Refining a nanobody against a PadR family regulator

The target is an archaeal PadR family transcriptional regulator, or possibly one domain of it: MRGFLSFLILWLLNKKPMNGAELASEIEKRKGFRPNPGTIYPALKELTIKKVIIIKAGNGNRKIYTITPNGKEELEIAKAIFLKTFYDVISK

The starting nanobody, numbered sequentially along its chain: QVQLVESGGGLVQAGGSLRLSCAASGSTSNILVRGWYRQAPGKQRELVAAILKFGFKFYADSVKGRFTISRDNAKNTVYLQMNSLKPGDTAVYYCNLIRRAGGLVYEYWGQGTQVTVSS

All structures and binding outcomes here are computed predictions, not measurements.

Q: In the binder's CDR2, Phe56 rests against target Ser6, Phe7, Leu10, Leu47 and Glu74, and Phe58 against target Met1, Ala78 and Phe82. Would F56S/F58I hurt binding?

A: Yes, it is predicted to hurt, so the starting design remains the reference, the best so far. Ser56 adds a hydrogen bond to target Glu74 but loses Ser6 and both leucines, while Ile58 trades target Ala78 for Phe7 and Ile81. Lost hydrophobic packing is a plausible cause, though neither replacement can be blamed alone.

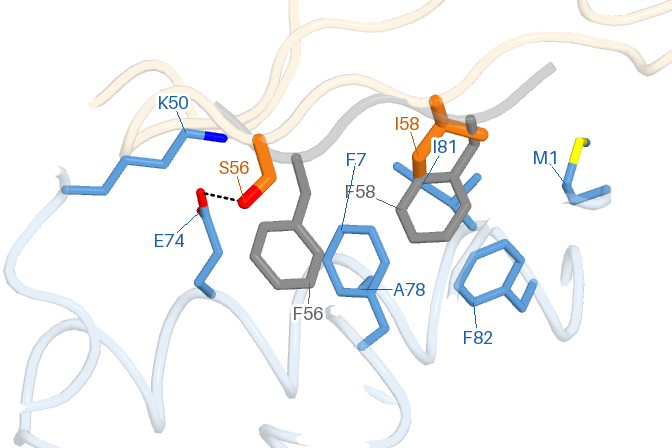
F56S/F58I, with old side chains gray, new ones orange, and target Met1, Phe7, Lys50, Glu74, Ala78, Ile81 and Phe82 blue. Each close-up shows one of several predicted models, with close polar atoms joined by dashes; the text follows the consensus of the predictions, so the two can differ.

Q: Binder Asn96, in CDR3, has no stable contact with the target. Does the N96D mutant lose or gain affinity?

A: Neither, by the prediction, and it is not kept. Asp96 makes no lasting contact either, which may be why its charge matters little.

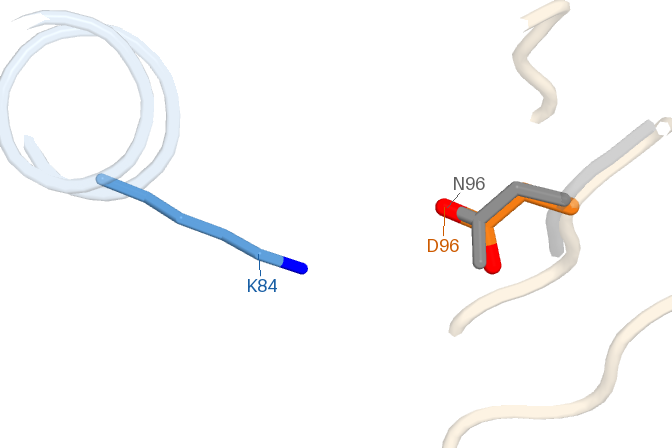
N96D, shown with target Lys84.

Q: Binder Phe54, in CDR2, lies against target Val52, Asn70, Glu73 and Glu74, and its backbone hydrogen-bonds to Glu74. Does F54L favor or disfavor binding?

A: It strongly disfavors predicted binding. The mutant cannot be placed reliably on the target, so its contacts are unknown. Leucine is hydrophobic too, which suggests that the ring's size or flat shape matters.

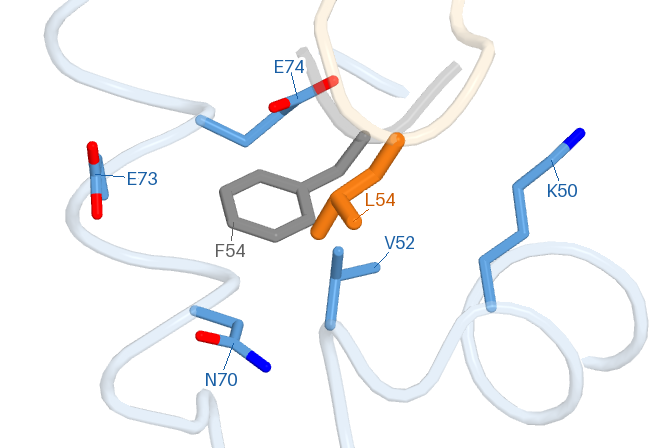
F54L, shown with target Lys50, Val52, Asn70, Glu73 and Glu74.

Q: How does F54E, replacing that same ring beside target Glu73 and Glu74, affect affinity?

A: Predicted affinity decreases sharply, and no dependable bound arrangement emerges. Glutamate removes the ring's packing surface and would probably be repelled by the two target carboxylates.

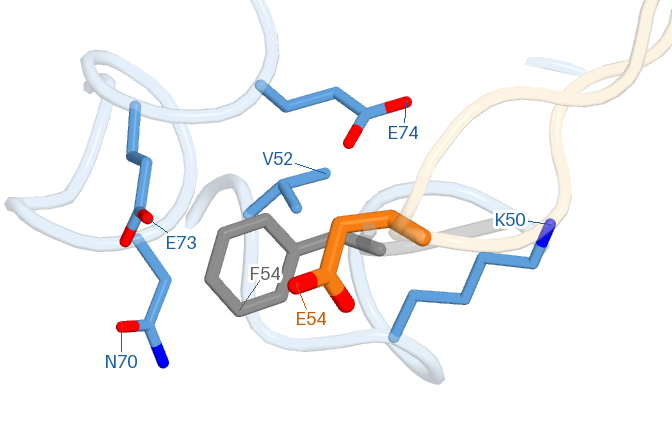
F54E, shown with target Lys50, Val52, Asn70, Glu73 and Glu74.

Q: Binder Gly55, in CDR2, meets the target only through a backbone hydrogen bond to Glu74. Would G55I tighten or loosen the grip?

A: Neither is expected, and glycine stays. Ile55 keeps the bond and touches target Glu46, Leu47, Lys50 and Glu74. However, the binder shifts: its Val33 leaves target Ile81, and its Lys53 loses both packing and a salt bridge with target Glu73. The gains and losses may cancel.

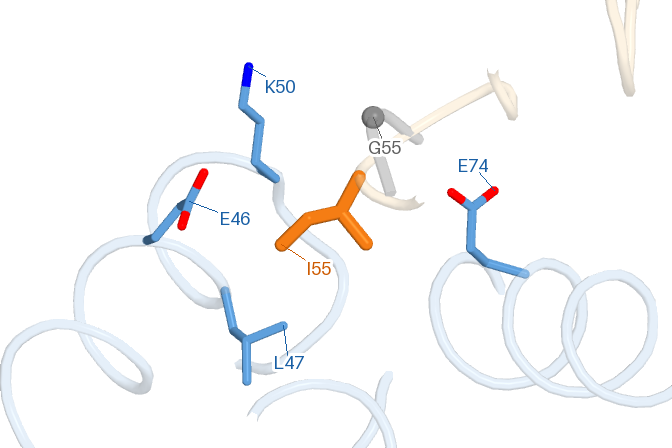
G55I, shown with target Glu46, Leu47, Lys50 and Glu74.

Q: Binder Leu52, in CDR2, sits against a target helix at Glu74, Ile77, Ala78 and Ile81. If we make L52F, do we lose affinity?

A: Yes, predicted affinity falls steeply. There is no trustworthy complex to inspect, but a rigid ring may be too bulky for the space against this helix.

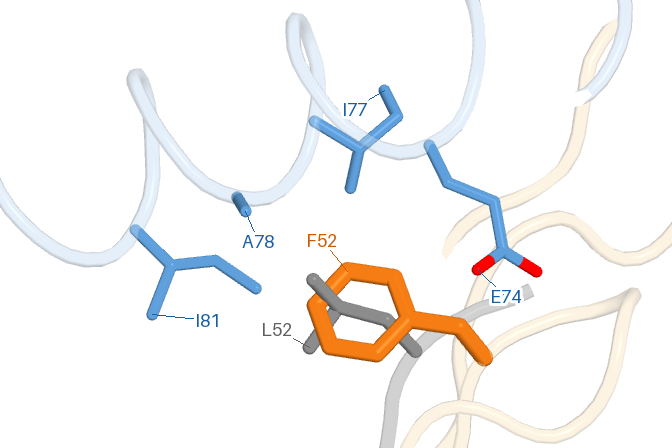
L52F, shown with target Glu74, Ile77, Ala78 and Ile81.

Q: Binder Tyr59, in CDR2, leans on target Arg2, and their backbones share a hydrogen bond. Would Y59M hurt binding?

A: No, the prediction shows no real effect, and the reference stands. Met59 loses the packing but keeps the backbone bond, suggesting that the ring contributes little.

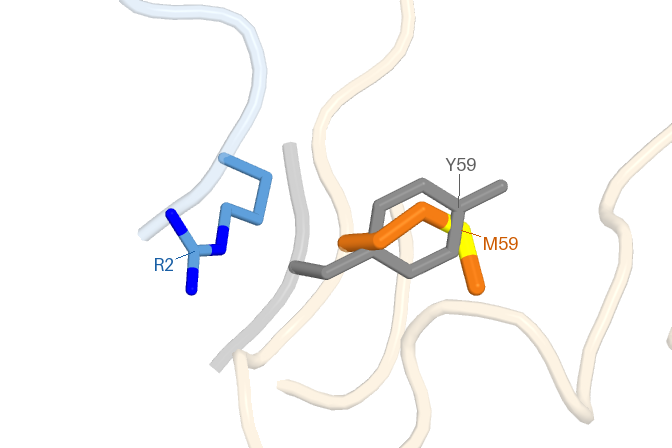
Y59M, shown with target Arg2.

Q: F54I replaces the binder ring that touches target Val52, Asn70, Glu73 and Glu74. Does this mutant lose or gain affinity?

A: It is predicted to lose a great deal, with no convincing placement on the target. Like leucine, isoleucine apparently cannot stand in for a broad aromatic face.

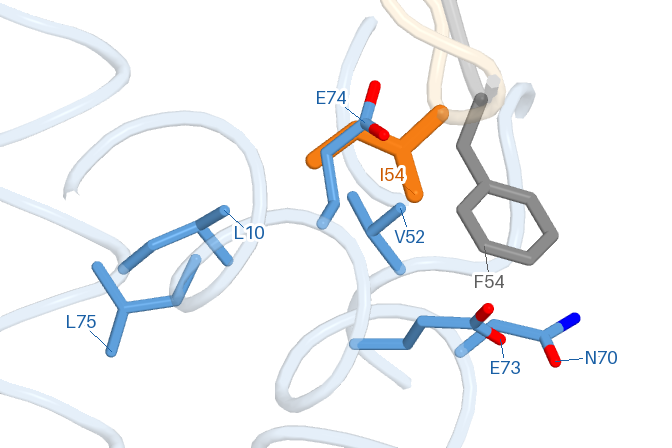
F54I laid onto the reference pose, with target Leu10, Val52, Asn70, Glu73, Glu74 and Leu75.

Q: In the binder's CDR2, Lys57 only grazes target Arg2 and Gly3, while Tyr59 has its packing and backbone bond with Arg2. Does K57I/Y59E favor or disfavor binding?

A: It favors predicted binding, and this mutant becomes the reference. Ile57 packs against target Arg2 and forms a backbone-to-backbone bond with Met1, while Glu59 replaces the tyrosine's contacts with a salt bridge to Arg2. Binder Phe56 trades target Leu10 and Leu47 for Met1. Removing a positive charge and adding a negative one near an arginine plausibly helps, though the credit belongs to the pair.

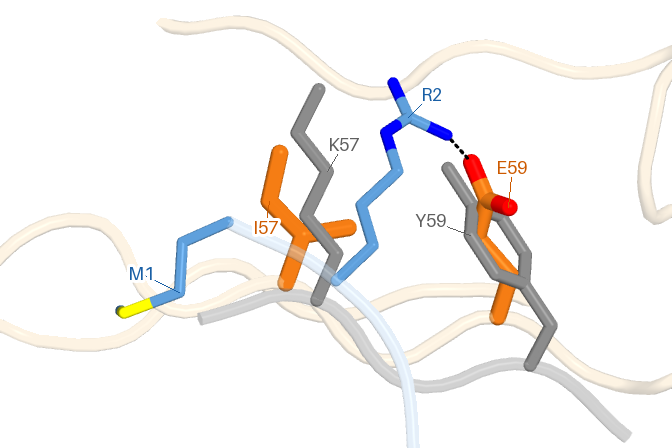
K57I/Y59E, shown with target Met1 and Arg2.

Q: Binder Gly55 still offers only its backbone bond to target Glu74. What does G55L do to affinity?

A: Computed affinity decreases. Leu55 keeps the bond and reaches target Leu47 and Lys50, while binder Leu32 gains target Glu73 and binder Phe56 regains target Leu10. As with G55I, however, binder Val33 and Lys53 lose their hold on target Ile81 and Glu73, respectively. Bulk here seems to cost contacts elsewhere, at best breaking even.

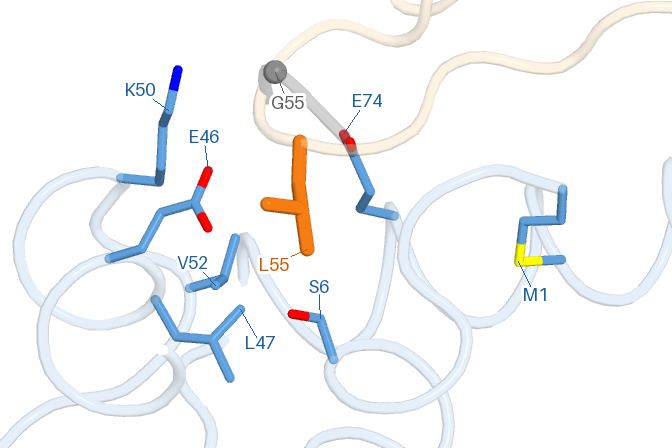
G55L, shown with target Met1, Ser6, Glu46, Leu47, Lys50, Val52 and Glu74.

Q: With K57I/Y59E in place, binder Phe54 still contacts target Val52, Asn70, Glu73 and Glu74. Would F54L now tighten or loosen the grip?

A: It is predicted to loosen it greatly, again leaving no reliable complex. The replacements near target Arg2 do not appear to make this ring dispensable.

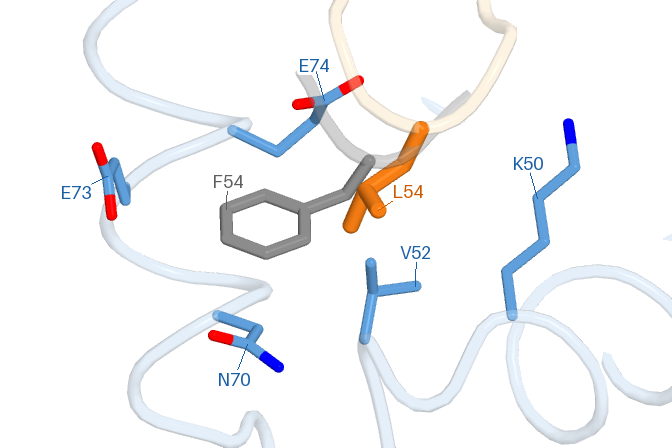
F54L, shown with target Lys50, Val52, Asn70, Glu73 and Glu74.

Q: Binder Leu52 touches target Glu74, Ile77 and Ala78. Its neighbor Lys53 packs and forms a salt bridge with target Glu73, and bonds through its backbone to Glu74. If we make L52F/K53R, do we lose affinity?

A: Yes, modelled affinity drops sharply, and the new contacts cannot be assigned. Arginine preserves the charge, and L52F alone fared similarly, so the phenylalanine is the likelier cause. The effect of K53R alone is unknown.

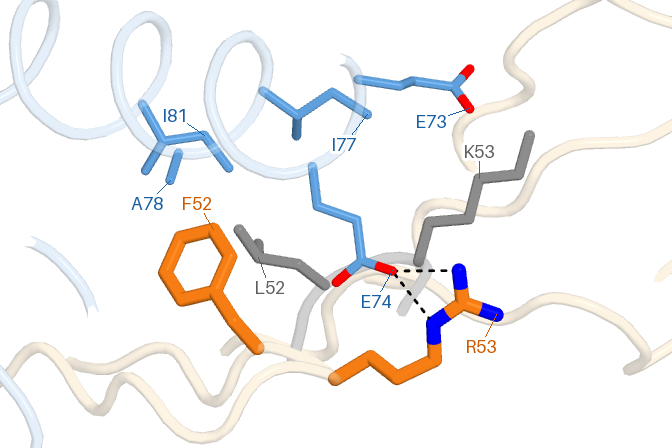
L52F/K53R, shown with target Glu73, Glu74, Ile77, Ala78 and Ile81.

Q: Would F54E, replacing the ring against target Val52, Asn70, Glu73 and Glu74, hurt how the current reference sticks?

A: Yes, it is predicted to hurt badly, and the binder again finds no convincing position. Lost packing and repulsion between acidic groups remain the likely explanation.

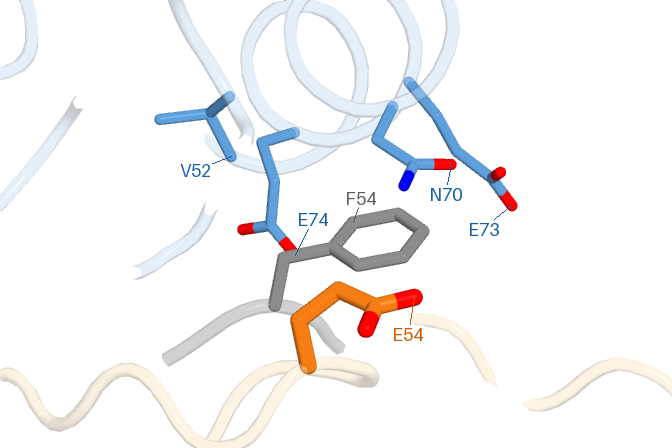
F54E, shown with target Val52, Asn70, Glu73 and Glu74.

Q: Binder Leu32, in CDR1, touches target Ile77. Does the L32F mutant lose or gain affinity?

A: It loses predicted affinity. Phe32 still touches Ile77, binder Gly55 gains a backbone bond to target Lys50, and binder Phe56 trades target Met1 for Leu10. Binder Ile57 loses its backbone bond with target Met1, and binder Arg100 its salt bridge with target Glu73. The larger ring may nudge the interface, but these contacts do not clearly explain the loss.

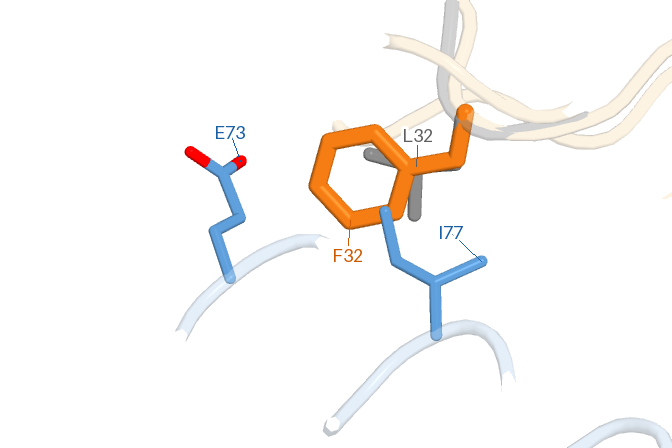
L32F, shown with target Glu73 and Ile77.

Q: Binder Leu52 meets target Glu74, Ile77 and Ala78. Does L52I, which keeps the size but moves the branch point, favor or disfavor binding?

A: It disfavors binding in the prediction. Ile52 keeps those target partners and adds Ile81, so the contacts do not account for the result. Branching next to the backbone may fit less comfortably, and together with L52F this suggests a site sensitive to shape.

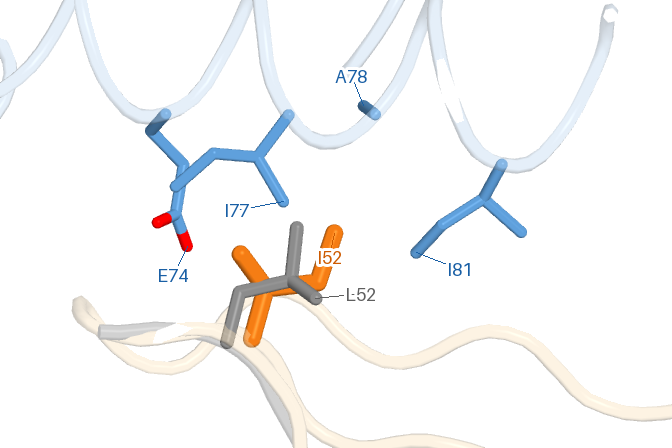
L52I, shown with target Glu74, Ile77, Ala78 and Ile81.

Q: Binder Phe58 now lies against target Ala78, Ile81 and Phe82. How does F58Y affect affinity?

A: Predicted affinity decreases. Tyr58 retains target Ile81 and Phe82 but loses Ala78. Its hydroxyl gains no hydrogen bond to the target and is probably poorly suited to this nonpolar patch.

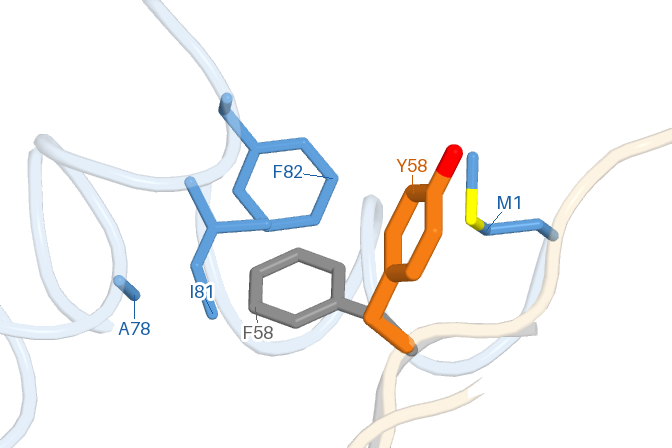
F58Y, shown with target Met1, Ala78, Ile81 and Phe82.

Q: Binder Phe56 contacts target Met1, Ser6, Phe7 and Glu74, with a backbone bond to Glu74. Would F56Y tighten or loosen the grip?

A: Neither, as modelled, so it is not carried forward. Tyr56 keeps those contacts, adds target Arg2 and hydrogen-bonds to the backbone of target Gly3. The new bond may only repay the cost of taking the hydroxyl out of water.

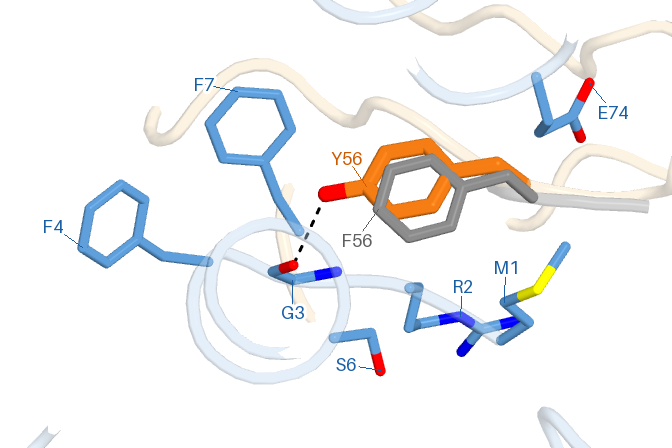
F56Y, shown with target Met1, Arg2, Gly3, Phe4, Ser6, Phe7 and Glu74.

Q: Binder Val105, in CDR3, makes no persistent contact with the target. If we make V105D, do we lose affinity?

A: No, we are predicted to gain it, and this mutant becomes the reference. Asp105 has no steady partner either. Elsewhere, binder Phe58 gains target Met1 and Gly3, and binder Glu59 gains a backbone-to-backbone bond with target Arg2. Binder Phe56 and Ile57 lose their links to target Met1, and binder Arg100 its salt bridge with target Glu73. The benefit may be indirect, and the contacts leave its cause unclear.

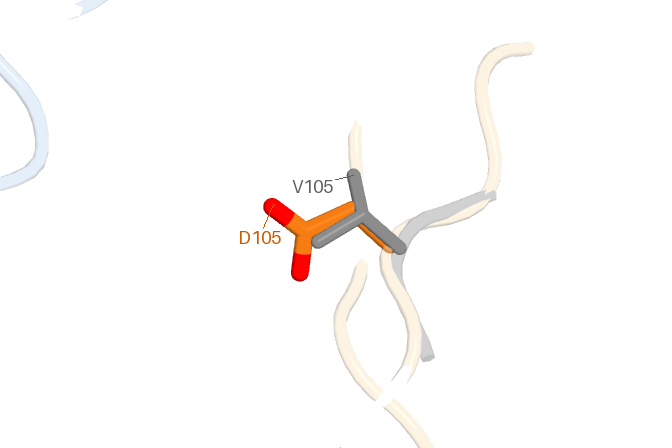
V105D, with no target residue close enough to be drawn.

Q: In this reference, binder Phe56 touches target Gly3, Ser6, Phe7, Leu10, Leu47 and Glu74. Would F56M hurt binding?

A: No, it is expected to help, and the replacement is kept. Met56 gives up target Gly3 and Phe7 but retains the others, along with the backbone bond to Glu74, while binder Phe58 picks up target Phe7. Flexible, nonpolar methionine may fit against the leucines while leaving room for the neighboring ring.

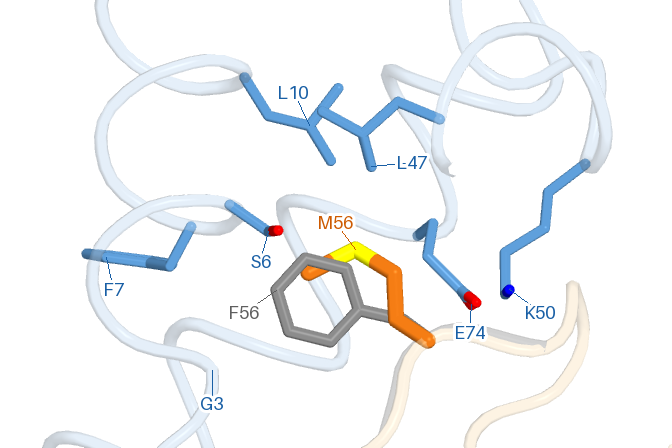
F56M, shown with target Gly3, Ser6, Phe7, Leu10, Leu47, Lys50 and Glu74.

The best design overall carries F56M/K57I/Y59E/V105D. It is predicted to bind far better than the start, with a confidently modelled interface.

Its sequence: QVQLVESGGGLVQAGGSLRLSCAASGSTSNILVRGWYRQAPGKQRELVAAILKFGMIFEADSVKGRFTISRDNAKNTVYLQMNSLKPGDTAVYYCNLIRRAGGLDYEYWGQGTQVTVSS

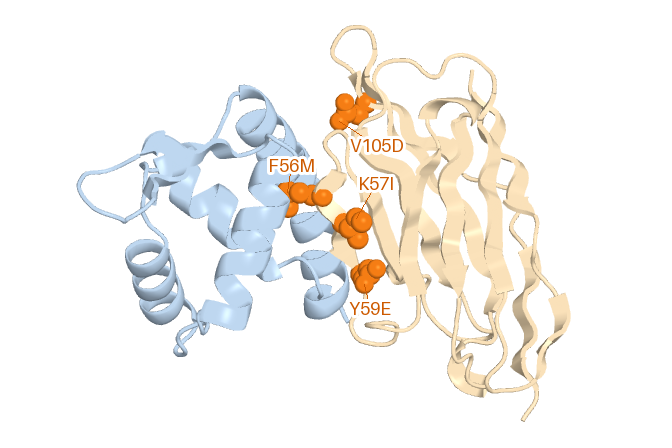
The whole final complex, with the target pale blue, the binder pale orange and side chains that differ from the start as orange spheres.

The predictions favor an interface carried by CDR2, with the backbone of binder residues 53 to 56 hydrogen-bonding to target Glu74. They prefer leucine at binder position 52, against the helix bearing target Ile77, Ala78 and Ile81, and phenylalanine at 54, where every replacement tried is far worse. Glycine is enough at 55. Position 56 suits a sizeable, largely nonpolar side chain near target Leu10 and Leu47, with methionine the best tried, and 58 suits phenylalanine over tyrosine.

Around this core, the predictions favor binder Ile57 and Glu59 as a pair, with the glutamate meeting target Arg2, and aspartate at 105 for reasons that remain unclear. The final model also keeps binder Leu32 and Val33 against target Ile77 and Ile81, and salt bridges from binder Lys53 and Glu107 to target Glu73 and Lys84, although neither bridge is tested alone. The binder choices they disfavor are aliphatic or acidic residues at 54, phenylalanine or isoleucine at 52, leucine at 55, phenylalanine at 32, tyrosine at 58, and serine at 56 combined with isoleucine at 58.